A leucine on a helix of DsrE, a sulfur reduction protein from Shewanella, sits amid the site in question, with aromatic and acidic side chains nearby. The binder is a 90-residue helical miniprotein.

Target: MKQIAVIFRTAPHRNGKAREGLEFALLAANLDQQVSLIFLDEGIFNLLAAQQPELIGNKDYIASFKAVDFYDIEPVLVAEEALAKFSLTQADLLYPASVSNAASIQQHLQSVDEVLVF

Starting binder: SRKRLSKEELEEFLAENEEFQRAFLSAESILEENGVAPDSPRFQAFLDAVSNIAARGREKNSGRFRGLAFRFLIRNAGSPAFRRLLEILQ

The predicted pose of the binder on its target:
Amino acid sequence: MKQIAVIFRTAPHRNGKAREGLEFALLAANLDQQVSLIFLDEGIFNLLAAQQPELIGNKDYIASFKAVDFYDIEPVLVAEEALAKFSLTQADLLYPASVSNAASIQQHLQSVDEVLVF
Amino acid sequence: SRKRLSKEELEEFLAENEEFQRAFLSAESILEENGVAPDSPRFQAFLDAVSNIAARGREKNSGRFRGLAFRFLIRNAGSPAFRRLLEILQ
């Protein structure tokens, strides 16, 4: 079993990277890996209240965040600097990600076996 | 970590779950069409994922999310994401 951190840096509608990252995370959890999610920069928009399936072209995308508990995906971190940049708070998020500073995120990334960026 | 199903337990699970059985056969065909041999690490990883979804569905008492997770796995059986993951895990 590996510890795998999946970083999201792009918005859900930009270029399909966020969808690829979520697909990778869920597949890794299916293979009994310990998966964490980290949302940076515009990636934080993936945590907002509505992910419109018609905008993404995949009905199951919204259900994927609801599956986080099913898969025991943890931690789920969001950069406080990114939230501040876009004038958002934890209360604006669809999923209750842990608000984390850069040092805490770096410490977590140093503790895992693999890091992937989307 | 989750207790994995044995081969016999997996076969029993599939026999009891017609939706998963049909989806499993479809994904198996997709893997074979993409050159994934039944004795390959990628095929074994697919079987492990089916087993994990079944075990998690029982533990969490959640047939709905089990169904969603299984359909997601089936849709991704031949995907670049699955191939990339297997490369990382070898």

Every structure and outcome here is a model's prediction, plausible but never measured. Each round makes replacements in the binder and is compared with the current lead, initially the starting design.

## Round 1

The replacements are arginine 4 to alanine, arginine 56 to valine, phenylalanine 72 to leucine and phenylalanine 82 to tyrosine. Arg4 has no regular partner, while Arg56 engages target Phe70, Tyr71 and Asp72. Phe72 covers target Glu23, Leu26 and Leu27, and Phe82 meets target Leu27 and Leu31.

Predicted affinity falls sharply, and the binder cannot be placed reliably. Losing a salt bridge while shrinking a central aromatic could explain it.

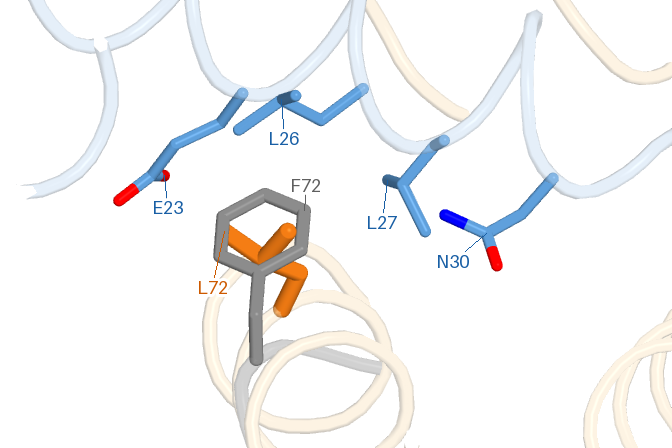
Phenylalanine 72 to leucine beside target Glu23, Leu26, Leu27 and Asn30, with the old side chain gray, the new orange and the target blue. Only one of the repeated predictions is pictured each time, with dashes for its possible hydrogen bonds; the text follows the consensus of the predictions, so the two can differ.

## Round 2

Alanine 49 to methionine comes with isoleucine 88 to valine. Ala49 touches target Asn30. Ile88 rests against target Phe24, Glu114 and Leu116, with a backbone hydrogen bond to Lys2.

The pair is predicted to improve binding and becomes the current lead. Met49 spans target Leu27, Asn30 and Leu31, while Val88 keeps its predecessor's partners. Binder Asn52 also gains a hydrogen bond to target Asp32. Methionine covering nonpolar surface beyond alanine's reach is the likelier cause, though neither replacement is tested alone.

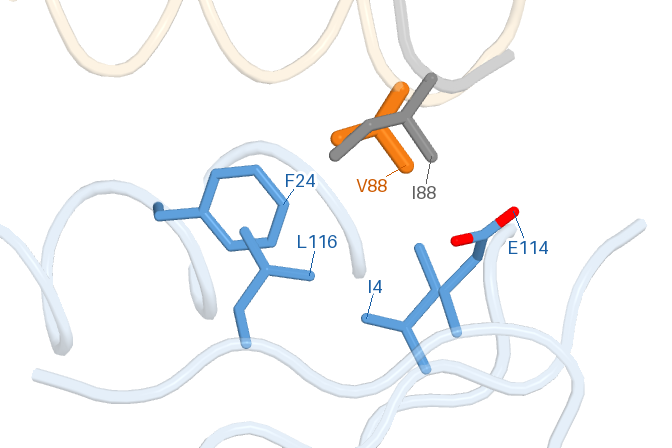
Isoleucine 88 to valine near target Ile4, Phe24, Glu114 and Leu116.

## Round 3

This round changes isoleucine 53 to tryptophan, glycine 57 to leucine, phenylalanine 72 to tryptophan and alanine 81 to leucine. On the target, Ile53 meets Asn30, Gly57 grazes Phe70, Phe72 covers Glu23, Leu26 and Leu27, and Ala81 adjoins Glu23 and Phe24.

The variant scores far below the lead. Trp72 keeps the same partners, but Trp53 and Leu57 only brush the target, and Leu81 shifts to target Glu20. The added bulk seems to spoil a close fit.

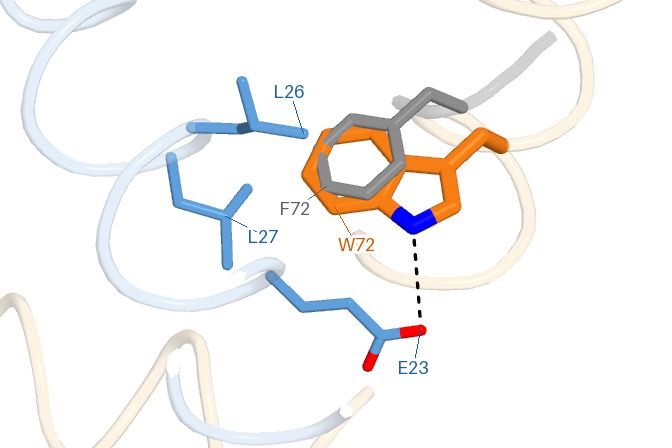
Phenylalanine 72 to tryptophan against target Glu23, Leu26 and Leu27.

## Round 4

Next come phenylalanine 43 to tyrosine, away from the interface, and asparagine 76 to lysine, where Asn76 touches target Glu23 and Leu27.

Predicted affinity falls. Lys76 adds a salt bridge to Glu23, but binder Asn52 loses its bond to target Asp32. An exposed ion pair may scarcely repay the water it displaces.

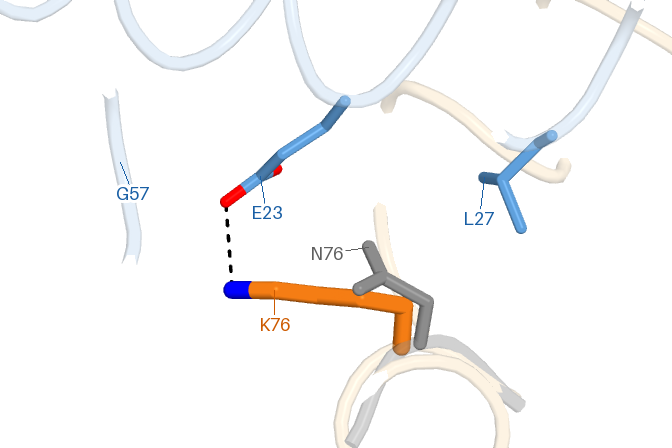
Asparagine 76 to lysine near target Glu23, Leu27 and Gly57.

## Round 5

The set is arginine 56 to phenylalanine, phenylalanine 65 to tryptophan, asparagine 76 to lysine and valine 88 to isoleucine. On the target, Arg56 pairs with Asp72, Phe65 lies against Lys66 and Phe70, Asn76 meets Glu23 and Leu27, and Val88 sits by Phe24 and Leu116.

This is predicted to impair binding severely, leaving no trustworthy arrangement. Removing arginine's charge is one suspect among several.

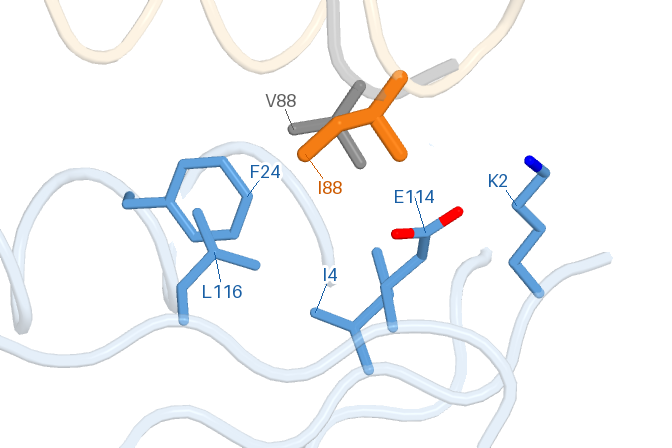
Valine 88 to isoleucine among target Lys2, Ile4, Phe24, Glu114 and Leu116.

## Round 6

Asparagine 52 to serine accompanies phenylalanine 72 to glutamate. Asn52 hydrogen-bonds to target Asp32 and the Asn30 backbone, while Phe72 covers the target's Leu26 and Leu27.

Predicted affinity falls steeply, and the docking becomes uncertain. Serine may be too short for those bonds, and glutamate would put negative charge against leucines and beside target Glu23.

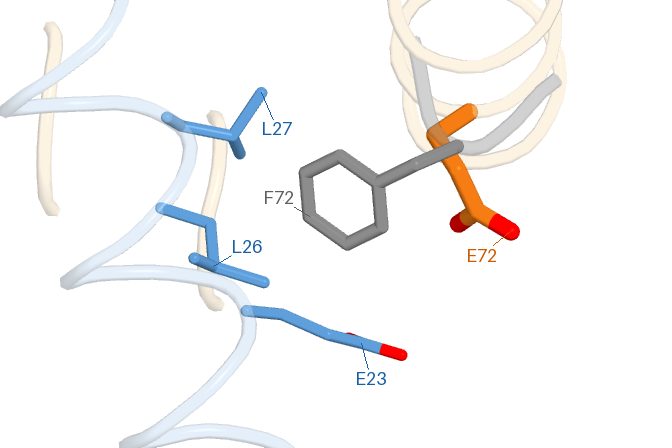
Phenylalanine 72 to glutamate by target Glu23, Leu26 and Leu27.

## Round 7

Glutamate 28 to leucine and aspartate 39 to serine alter positions off the interface. With them come phenylalanine 65 to tryptophan, by target Lys66 and Phe70, and phenylalanine 72 to aspartate, over target Leu26 and Leu27.

The design scores well below the lead, with no dependable placement. Aspartate probably suits the leucines poorly, but the other replacements may contribute.

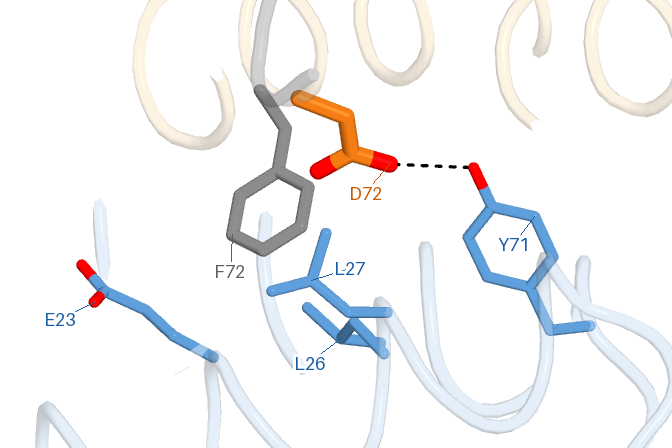
Phenylalanine 72 to aspartate near target Glu23, Leu26, Leu27 and Tyr71.

## Round 8

Arginine 2 to asparagine is paired with alanine 69 to tryptophan. Arg2 forms a salt bridge with target Asp32, and Ala69 lightly touches target Phe70 and Tyr71.

These are predicted to diminish binding. Trp69 reaches target Leu26, Ala67 and Tyr71, but Asn2 only skims Asp32, and binder Asn52 and Lys60 lose their links to target Asp32 and Asp72. The polar losses may outweigh the new packing.

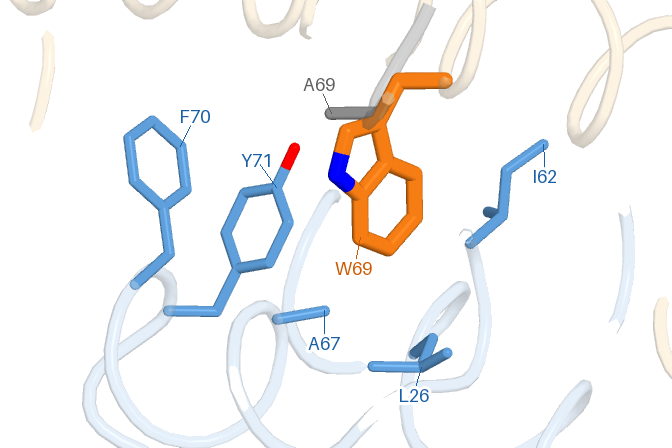
Alanine 69 to tryptophan among target Leu26, Ile62, Ala67, Phe70 and Tyr71.

## Round 9

The replacements are arginine 56 to proline and alanine 81 to methionine. Arg56 engages target Phe70, Tyr71 and Asp72, and Ala81 adjoins target Glu23 and Phe24.

Predicted affinity falls a long way, and the binder shifts. Met81 meets target Phe24 and Phe118, but Pro56 is disengaged and binder Met49 leaves target Leu27 and Asn30. Proline removes the charge and probably distorts the second helix.

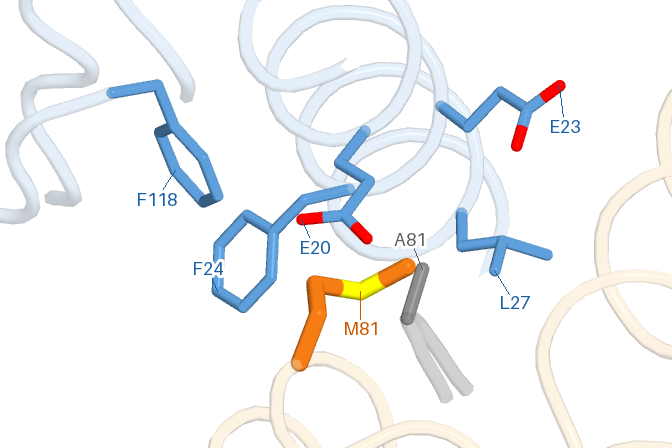
Alanine 81 to methionine near target Glu20, Glu23, Phe24, Leu27 and Phe118.

## Round 10

Lysine 3 to arginine, in a loop without a target partner, joins alanine 69 to aspartate, at the edge of target Phe70 and Tyr71.

The result scores far below the lead. Asp69 hydrogen-bonds to Tyr71, while Arg3 stays unengaged. That bond probably cannot pay for shielding a carboxylate from water beside aromatic rings.

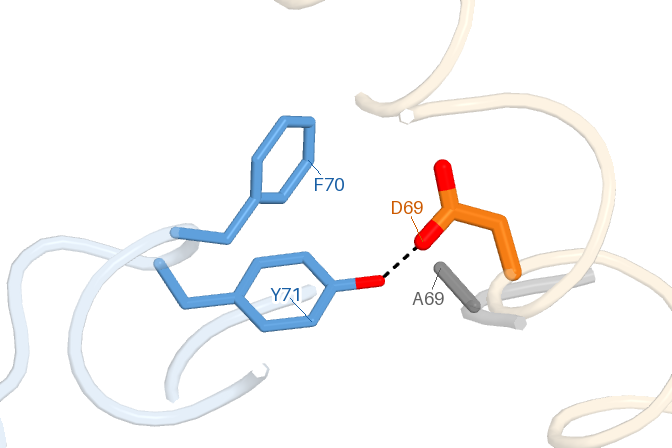
Alanine 69 to aspartate beside target Phe70 and Tyr71.

## Round 11

Here it is asparagine 52 to lysine and arginine 75 to valine. Asn52 bonds to target Asn30 and Asp32, and Arg75 pairs with target Asp60.

Together they are predicted to diminish binding greatly, and no convincing complex emerges. Valine cannot form the salt bridge, and lysine may not reproduce the short amide's hydrogen bonds.

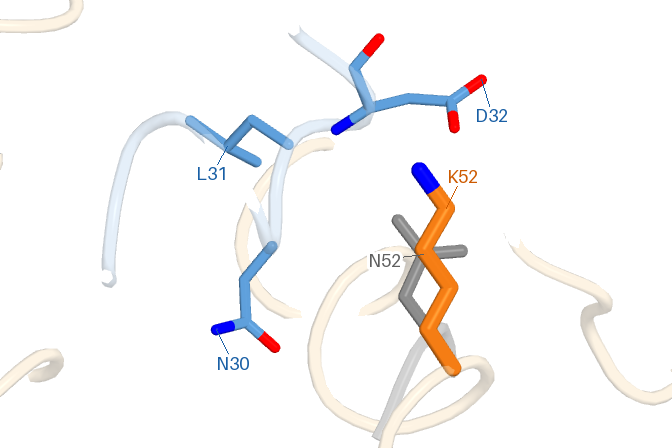
Asparagine 52 to lysine near target Asn30, Leu31 and Asp32.

## Round 12

Methionine 49 to phenylalanine comes with leucine 73 to serine. Met49 spans target Leu27, Asn30 and Leu31, while Leu73 just brushes the first two.

Predicted affinity falls heavily, with the binder's position unresolved. A rigid ring may not fit where methionine bends, or serine may weaken the binder's core.

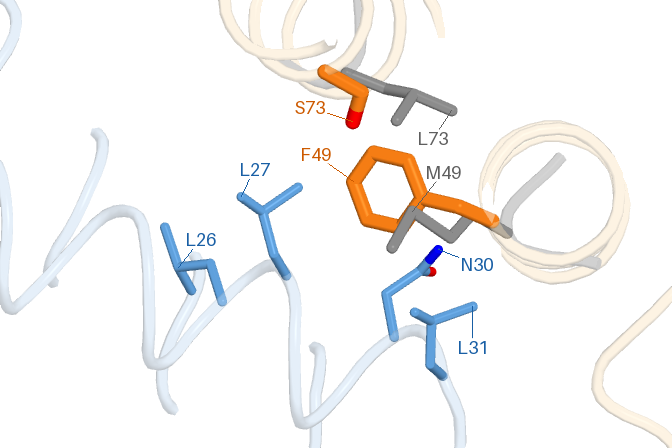
Methionine 49 to phenylalanine and leucine 73 to serine by target Leu26, Leu27, Asn30 and Leu31.

## Round 13

Arginine 2 to proline is combined with phenylalanine 72 to aspartate. Arg2 pairs with target Asp32, and Phe72 covers target Glu23, Leu26 and Leu27.

This is predicted to impair binding. Pro2 hardly reaches Asp32, and Asp72 of the binder abandons the leucines for target Ile62. The complex holds together, so this aspartate probably does not explain round 7 alone.

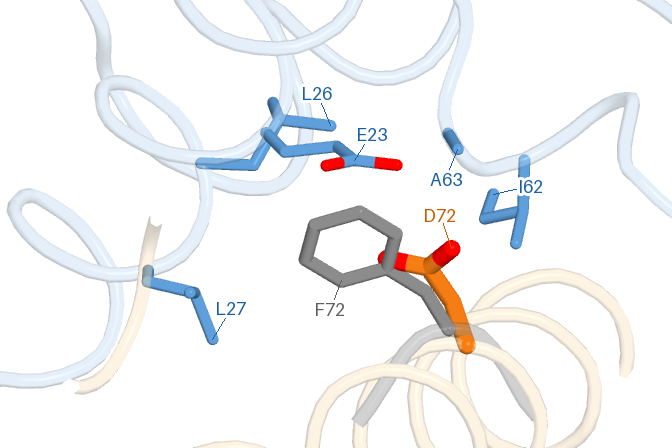
Phenylalanine 72 to aspartate with target Glu23, Leu26, Leu27, Ile62 and Ala63.

## Round 14

The pair is asparagine 76 to aspartate and leucine 85 to phenylalanine. Asn76 touches target Glu23 and Leu27, and Leu85 nestles among target Phe24, Leu27, Ala28 and Leu31.

It scores far below the lead and yields no credible docking. Repulsion from Glu23 and crowding around the new ring are both plausible.

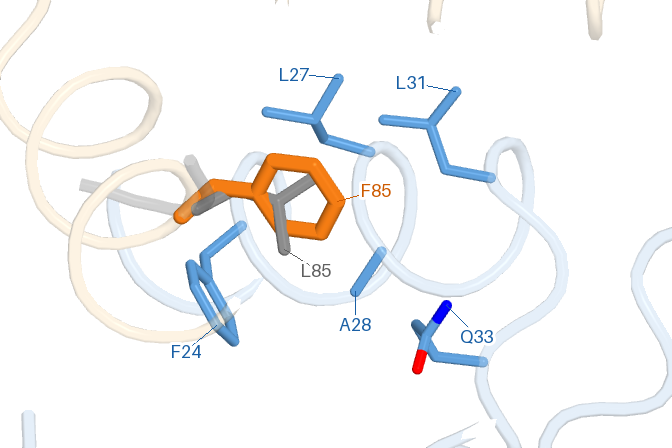
Leucine 85 to phenylalanine among target Phe24, Leu27, Ala28, Leu31 and Gln33.

## Round 15

This round makes serine 6 to glutamate, glutamate 32 to arginine, alanine 55 to arginine and leucine 68 to phenylalanine. None of the old residues consistently touches the target.

Predicted affinity rises, making this the current lead. Arg55 forms a salt bridge with target Asp32, which binder Arg56 now also reaches. Phe68 lies against target Ala63, Ser64 and Ala67, whose small side chains leave room for a ring. Glu6 and Arg32 remain off the interface. Widening the contact area probably helps, though the credit cannot be divided.

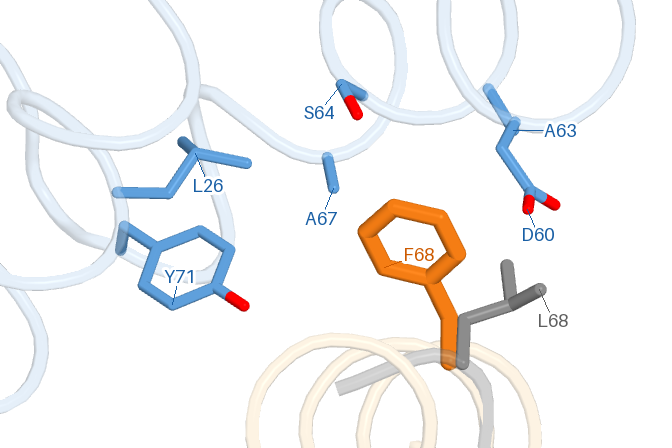
Leucine 68 to phenylalanine near target Leu26, Asp60, Ala63, Ser64, Ala67 and Tyr71.

## Round 16

The replacements are asparagine 52 to methionine, isoleucine 53 to threonine, phenylalanine 65 to tyrosine and alanine 81 to leucine. On the target, Asn52 bonds to Asn30 and Asp32, Ile53 meets Asn30, Phe65 covers Lys66, Ala67 and Phe70, and Ala81 adjoins Glu23 and Phe24.

They are predicted to impair binding substantially. Thr53 hydrogen-bonds to Asn30, but Met52 only makes packing contacts, Tyr65 retains just Phe70, and Leu81 moves to target Glu20. Binder Arg55 and Arg56 both lose Asp32, suggesting that this polar network matters.

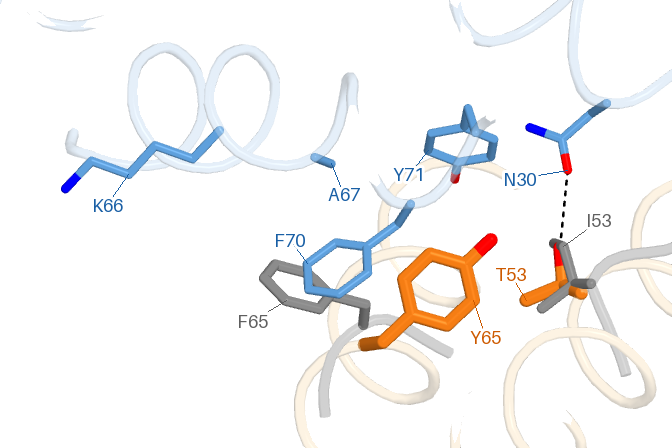
Phenylalanine 65 to tyrosine and isoleucine 53 to threonine with target Asn30, Lys66, Ala67, Phe70 and Tyr71.

## Round 17

Isoleucine 30 to phenylalanine, off the interface, accompanies asparagine 76 to lysine, by target Glu23 and Leu27.

The variant scores below the lead. Lys76 again pairs with Glu23, but here it also approaches target Arg19, whose like charge may offset the benefit.

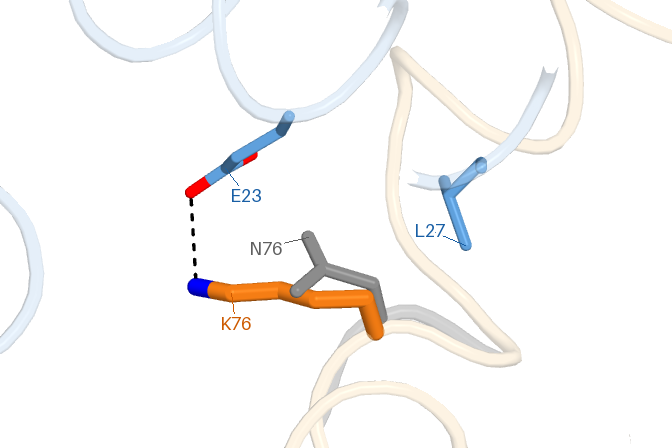
Asparagine 76 to lysine beside target Glu23 and Leu27.

## Round 18

Leucine 47 to isoleucine comes with glutamate 87 to arginine. Neither old residue has a regular target partner.

Predicted affinity is essentially unchanged, and the lead stays. Neither new side chain engages the target, which probably explains why.

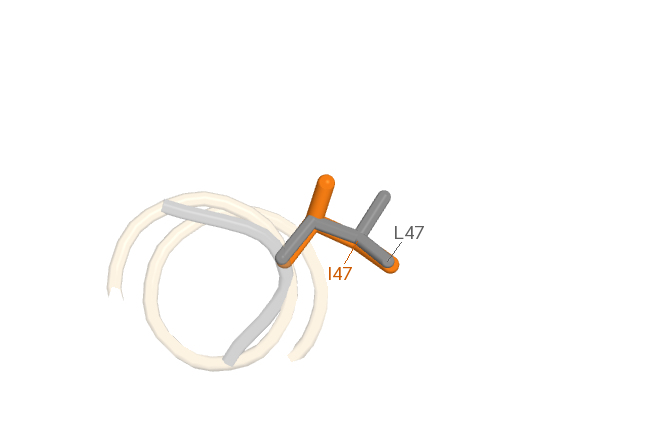
Leucine 47 to isoleucine, with no target residue near enough to draw.

## What the target wants

The best design comes from round 15 and scores far above the start, with a confidently modelled interface. It carries Glu6, Arg32, Met49, Arg55, Phe68 and Val88.

Final binder: SRKRLEKEELEEFLAENEEFQRAFLSAESILRENGVAPDSPRFQAFLDMVSNIARRGREKNSGRFRGFAFRFLIRNAGSPAFRRLLEVLQ

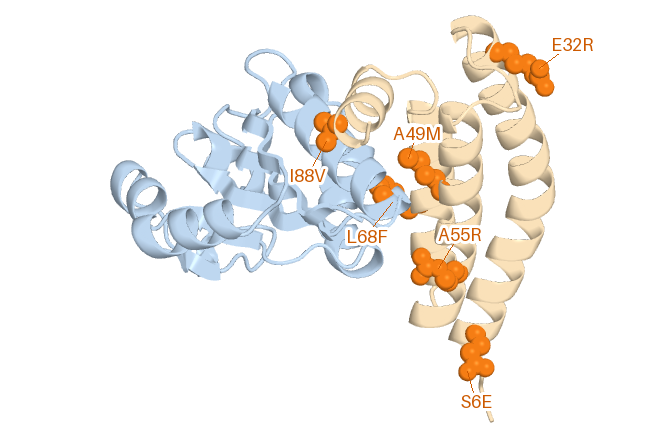
The final complex, target pale blue and binder pale orange, with side chains that differ from the start as orange spheres.

The predictions favor nonpolar cover for the target's Phe24, Leu26, Leu27 and Leu31, supplied by flexible Met49, aromatic Phe72 and aliphatic Leu85 and Val88. Binder Phe65 and Phe68 extend that cover along the target helix from Ala63 to Phe70.

Around the edge, they favor positive side chains facing the target's aspartates: Arg55 and Arg56 at Asp32, Arg56 and Lys60 at Asp72, and Arg75 at Asp60. Neutral asparagines suit binder positions 52 and 76, and small alanines suit 69 and 81.

Because replacements always come in groups, the warnings are inferences. The predictions disfavor acids at binder positions 69, 72 and 76, lysine at 76, extra bulk at 69, 81 and 85, and giving up Asn52 or Arg56.